Researcher: The site on the plasmid stabilization protein ParE mixes arginines and acidic residues with a few hydrophobic side chains, so a binder has to reconcile charge pairing with close packing. Our binder is a nanobody, and each chain is numbered sequentially, without an antibody scheme.

Target: MPEGYASELQRRCVIHLVLRPRARRDLANIWLYTADRWGTDHADAYVASINAEMDRILAFPQSGSRVVGLPDDYRKIRSGSHRAIYRWTDAELIVVRVVHAREDVAEDWATE

Starting nanobody: EVQLVESGGGLVQAGGSLRLSCVASGIDISDDSMAWYRQPPGNERDWVATIDGDSTDYADSVKGRFTVSRDNAKNTLYLQMNSLEPEDTATYYCWDEMNLIWGQGTLVTVSS

Backbone model:
């Protein structure tokens, strides 16, 4: 079966997932909250599901929804009770936040 | 109070130049991923230019004519706009990705 070799030159560029520092902190806080309430095994599985959803959108970055109040190249996708807020370039999918799904992103970041 | 304040807009003849400034207060924008967007009358905000560390990138419509830069000592982002065209008429906004905040905007009108 030599077909695996023949098609590798046609593979599209794979963009890489990048987490901004605040998105890393958001995930850590989600893990801690989930672990405190439902235990570490559940927290591991839950955060893994969020990471899996972010990985899934690498092929289809435009599939997320627009975020009110943010630039048009930002999108959101939902995983469980949370949303990842991201944008992308030719090389990277850049996750800027992971927030609870009931939060209004624009209100959360506007000065009070 | 955290805010970004743009200035330097105004009325200019086609072919002219303007330099826009975006002064940050309440936050330090050194090394932030910063961008300029513009909103033509009756249209959505369009990306213009990004500076991230030492890297810069530009929309095709402004390449070679616009230059984004910053002065960390003054906590200020700049957009130098040369060879202005009527299609450049818009309100120009600065955007800080790390803090997810917009400036108030400065109007640029380019007359033919």
């Amino acid at each position: 079966m030599p077909e695996g070799y023949a098609s590798e030159l046609q593979r599209r560029c794979v963009i890489h997932l990048v987490l901004r520092p605040r998105a890393r902190r958001d995930l850590a806080n989600i893990w801690l909250y989930t672990a405190d309430r439902w235990g570490t095994d559940h927290a591991d599985a839950y955060v893994a599901s969020i990471n899996a959803e972010m990985d899934r959108i690498l092929a289809f970055p435009q599939s997320g929804s627009r975020v009110v109040g943010l630039p048009d190249d930002y999108r959101k996708i939902r995983s469980g009770s949370h949303r990842a807020i991201y944008r992308w370039t030719d090389a990277e999918l850049i996750v800027v936040r992971v927030v609870h799904a009931r939060e209004d992103v624009a209100e959360d970041w506007a000065t009070e | 109070e955290v805010q970004l304040v743009e200035s330097g807009g105004g009325l200019v003849q086609a072919g002219g130049s303007l330099r826009l400034s975006c002064v940050a207060s309440g936050i330090d924008i050194s090394d932030d991923s910063m961008a300029w967007y513009r909103q033509p009358p009756g249209n959505e905000r369009d990306w213009v230019a990004t500076i991230d560390g030492d890297s810069t990138d530009y929309a095709d419509s402004v390449k070679g004519r616009f230059t984004v830069s910053r002065d960390n000592a003054k906590n200020t982002l700049y957009l130098q706009m040369n060879s202005l065209e009527p299609e450049d008429t818009a309100t120009y906004y600065c955007w800080d990705e790390m803090n997810l905040i917009w400036g108030q905007g400065t109007l640029v009108t380019v007359s033919s």

Modeller: All structures and binding effects here are computed, and only experiments could confirm them. Each mutant is compared with the reference, the best nanobody so far.

Researcher: The nanobody's S33, in CDR1, only grazes the target's R20 and R87. What does S33E do?

Modeller: It is predicted to be very harmful. No reliable binding pose emerges, so contacts cannot explain why an acid fares badly near two arginines.

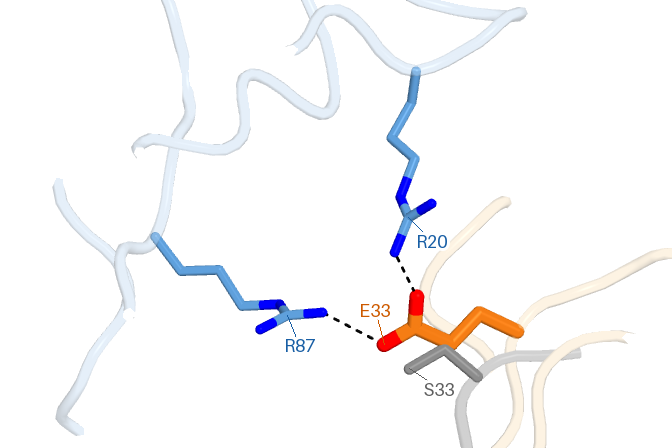
S33E beside target R20 and R87, with the old side chain gray, the new one orange and target residues blue. Here and below, any dashes link polar atoms that lie close in one sampled model; only those that persist from model to model count as bonds in the text.

Researcher: Take D31F/E97F/L100G. D31, in CDR1, has no steady contact. In CDR3, E97 forms salt bridges with target R20 and R87, hydrogen-bonds to target Y74, and packs against that tyrosine and target V96. L100 brushes target V96, R97 and W109.

Modeller: The modelled interaction gets much weaker, and the placement is uncertain. Losing E97's salt bridges is a plausible cause, but the three mutations cannot be separated here.

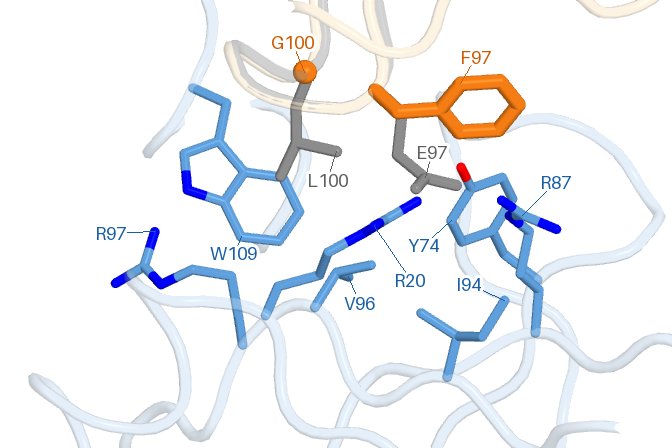
E97F and L100G overlaid on the reference pose, near target R20, Y74, R87, V96 and R97.

Researcher: D52G/E97T/L100F changes the same two CDR3 positions, plus D52 in CDR2, which forms a salt bridge with target R20.

Modeller: That is predicted to destabilize the complex greatly, leaving no dependable pose. Both acids that pair with target R20 are gone, which may matter, though no single mutation can be blamed.

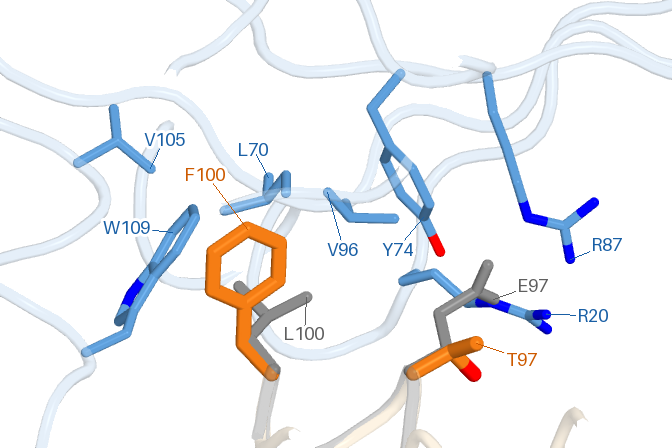
E97T and L100F overlaid on the reference pose, near target R20, Y74, R87 and V96.

Researcher: W95, in CDR3, lies against target L70, P71 and Y74 and hydrogen-bonds to the tyrosine. What about W95K?

Modeller: It is expected to reduce affinity sharply. The pose is unresolved, but a flexible, charged lysine probably cannot cover this hydrophobic patch as a broad ring does.

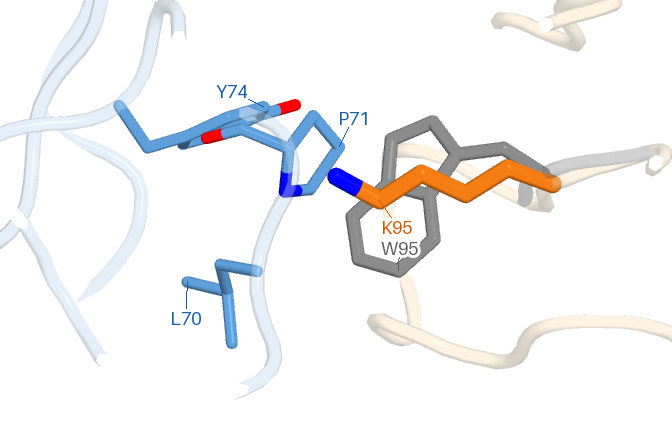
W95K overlaid on the reference pose, with target L70, P71 and Y74.

Researcher: And L100P, given how lightly the leucine touches target V96, R97 and W109?

Modeller: The prediction is severely damaging, with no trustworthy pose. Proline restricts the backbone and removes its amide hydrogen, so it may distort CDR3.

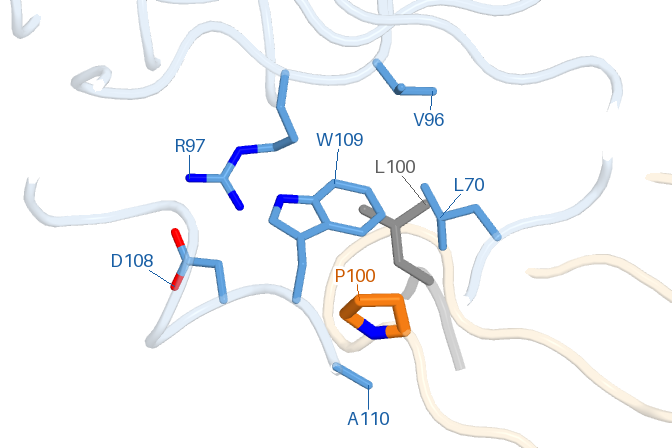
L100P among target L70, V96, R97 and W109.

Researcher: L100F alone puts an aromatic ring at that same light contact.

Modeller: The modelled interaction weakens greatly, and the nanobody has no convincing placement. The ring may fit poorly in this arrangement, though the leucine's sparse contacts do not show why.

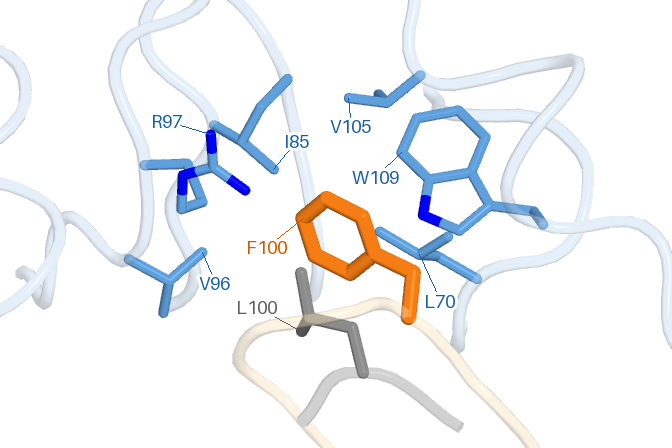
L100F among target L70, I85, V96, R97 and W109.

Researcher: What does W95R do where tryptophan meets target L70, P71 and Y74?

Modeller: It is predicted to be highly damaging, again without a settled pose. Arginine can donate hydrogen bonds, but like lysine it brings charge to a patch that seems to favor an uncharged ring.

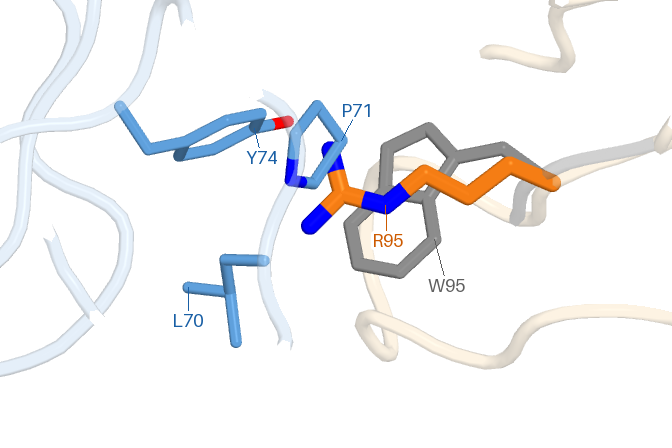
W95R overlaid on the reference pose, with target L70, P71 and Y74.

Researcher: E97D shortens the acid that reaches target R20, R87 and Y74 by one carbon.

Modeller: A large drop in affinity is expected, and no firm pose is found. Charge alone appears insufficient: glutamate's length may be needed to reach all three partners.

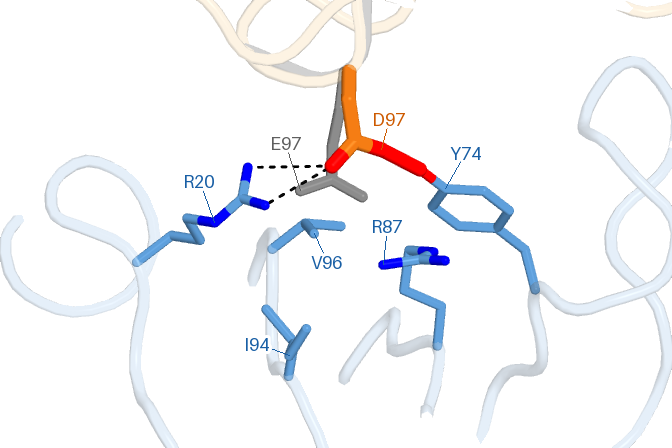
E97D with target R20, Y74, R87 and V96.

Researcher: E97 also packs against target Y74 and V96. How does E97F fare alone?

Modeller: It is predicted to destabilize the complex badly, with the pose undetermined. Phenylalanine offers packing surface, but cannot supply the salt bridges or hydrogen bond, which likely matter more.

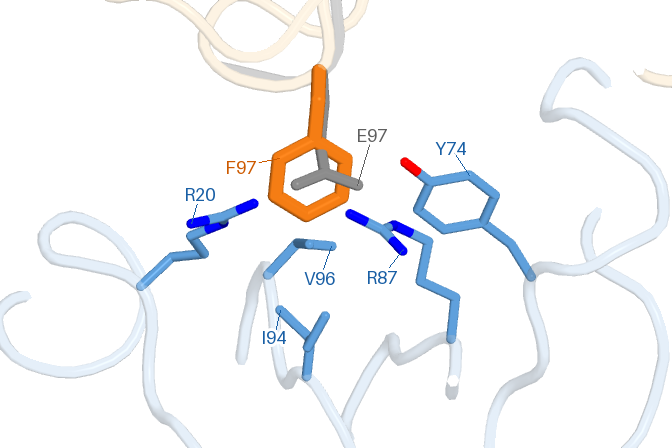
E97F overlaid on the reference pose, with target R20, Y74, R87 and V96.

Researcher: Consider S33R/D52E/L100Y. S33 skims target R20 and R87, D52 pairs with target R20, and L100 skims target V96, R97 and W109.

Modeller: The combination is predicted to be helpful and becomes the reference. The pose shifts. R33 packs against target R87 despite their like charges, E52 keeps the salt bridge, and Y100 lies against target R22, L70, V96 and R97. The nanobody's M98 gains contact with target R20, while its W95 leaves target P71. In its framework, Y37 loses a hydrogen bond to target D73, and E44 moves away from the like charge of target D72. Added packing may explain the gain, but this mutant cannot say which mutation is responsible.

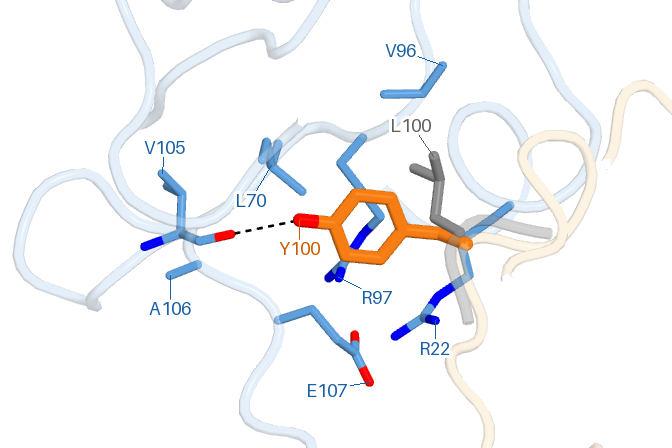
L100Y with the previous nanobody overlaid on the mutant's pose, near target R22, L70, V96 and R97.

Researcher: Y100L restores leucine where tyrosine now touches target R22, L70, V96 and R97. What happens?

Modeller: The modelled interaction gets stronger, making this the reference. The pose shifts again, with L100 contacting just target L70 and R97. The nanobody's R33 and W95 gain hydrogen bonds to target Y74, and W95 returns to target P71, although M98 leaves target R20. The smaller side chain may let its neighbors seat better.

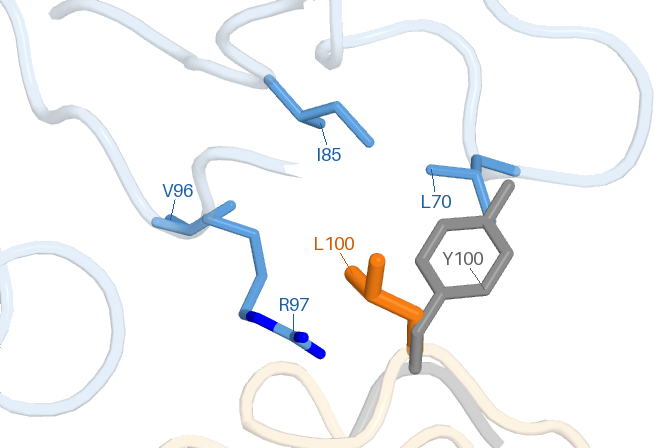
Y100L with the previous nanobody overlaid on the mutant's pose, near target L70, I85, V96 and R97.

Researcher: R33 hydrogen-bonds to target Y74 and rests against the positive target R87. What about a neutral residue, R33N?

Modeller: That is predicted to be very harmful. Asparagine makes only glancing contact with target R20 and R87. Arginine's reach, packing and hydrogen bond apparently outweigh any repulsion, perhaps because the nanobody's E97 offsets the charge.

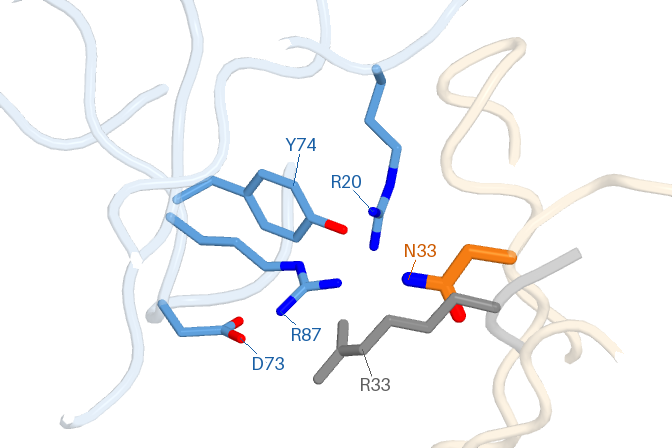
R33N with target R20, D73, Y74 and R87.

Researcher: E52D restores the shorter acid at the salt bridge with target R20.

Modeller: It is expected to enhance affinity and is carried forward as the reference. The salt bridge remains, so the contacts do not explain the gain. Aspartate's lower flexibility might make the pairing less costly.

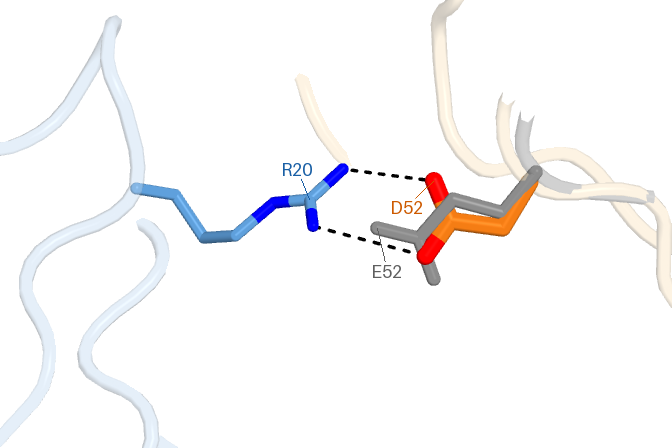
E52D with the previous nanobody overlaid on the mutant's pose, beside target R20.

Researcher: D31 now just brushes target R20. What does D31N do?

Modeller: It is predicted to be harmless but no advance, so the reference keeps D31. Asparagine makes the same faint contact, suggesting that this charge contributes little.

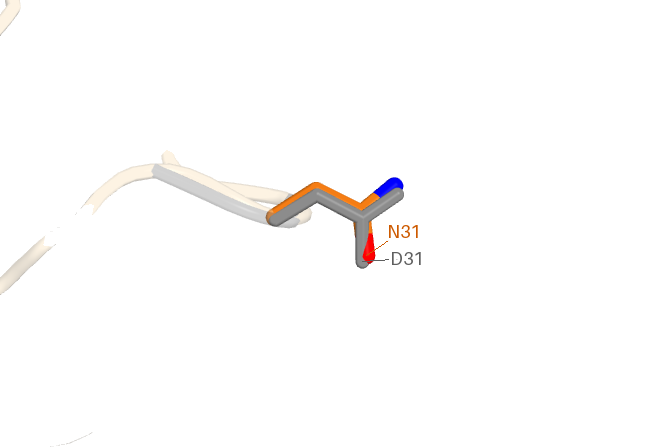
D31N, with no target residue close enough to be drawn.

Researcher: E97 still engages target R20, R87, Y74 and V96. How about E97Y, a ring with a hydroxyl?

Modeller: The modelled interaction becomes far weaker. The nanobody adopts a different pose, with Y97 against target A28, W31 and L32. A hydroxyl apparently cannot replace the carboxylate that anchors the loop.

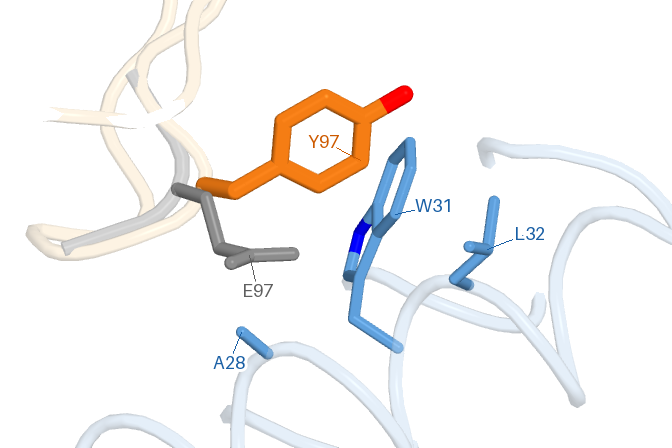
E97Y with the reference overlaid on the mutant's pose, near target A28, W31 and L32.

Researcher: L100 currently packs against target R97. What if L100E puts an acid there?

Modeller: It is predicted to be severely damaging. In a different pose, E100 forms a salt bridge with target R20, packs against target P21 and R22, and hydrogen-bonds to the latter's backbone. These contacts probably fail to make up for the arrangement that leucine supports.

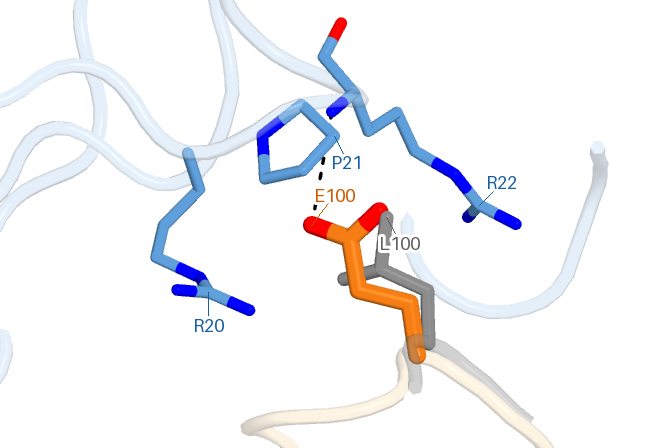
L100E with the reference overlaid on the mutant's pose, near target R20, P21 and R22.

Researcher: M98, in CDR3, packs against target R22 and has a backbone hydrogen bond with target R97. What about M98N?

Modeller: It is predicted to be tolerated, with essentially no change, so M98 stays. N98 has backbone hydrogen bonds with target R22 and R97, and the added bond may offset the lost packing.

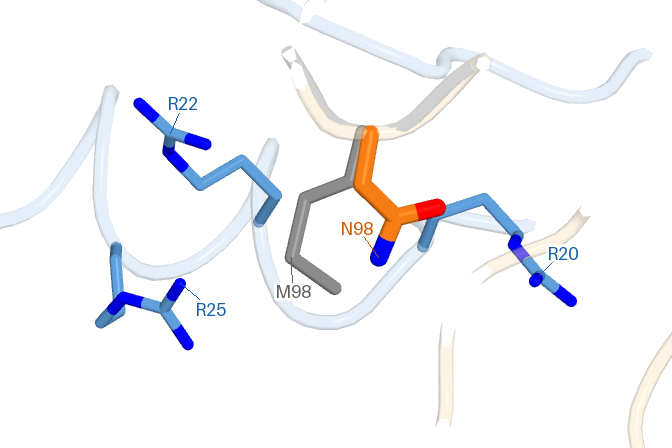
M98N with target R20, R22 and R25.

Researcher: Which design comes out best overall?

Modeller: The reference reached with E52D: EVQLVESGGGLVQAGGSLRLSCVASGIDISDDRMAWYRQPPGNERDWVATIDGDSTDYADSVKGRFTVSRDNAKNTLYLQMNSLEPEDTATYYCWDEMNLIWGQGTLVTVSS

Its modelled interface is confident, and its predicted binding is far better than the start's. With positions 52 and 100 restored, S33R is the only difference, so that mutation earns the credit.

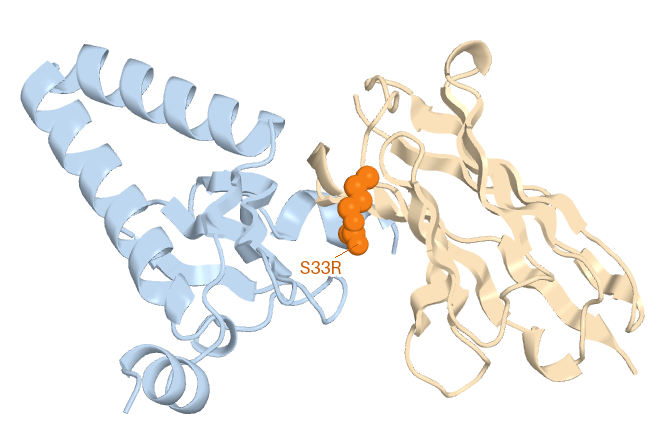
The final complex, with the target pale blue, the nanobody pale orange and the S33R side chain as orange spheres.

Researcher: So what does this target want from a binder?

Modeller: The predictions favor a network around target R20, Y74 and R87. On the nanobody, that means glutamate at 97 to reach all three, aspartate at 52 to pair with target R20, and arginine at 33 to pack against target R87 and hydrogen-bond to target Y74. They also favor tryptophan at 95 over target L70, P71 and Y74, and leucine at 100 against target R97. The framework's Y37 and W102 also cover target P71, though neither is varied here, and positions 31 and 98 accept asparagine.

The predictions argue against a shorter acid or an aromatic ring at 97, positive charge at 95, glutamate or asparagine at 33, and proline, glutamate or a bulky ring at 100. Around these target arginines, reach and fit appear to count as much as opposite charge.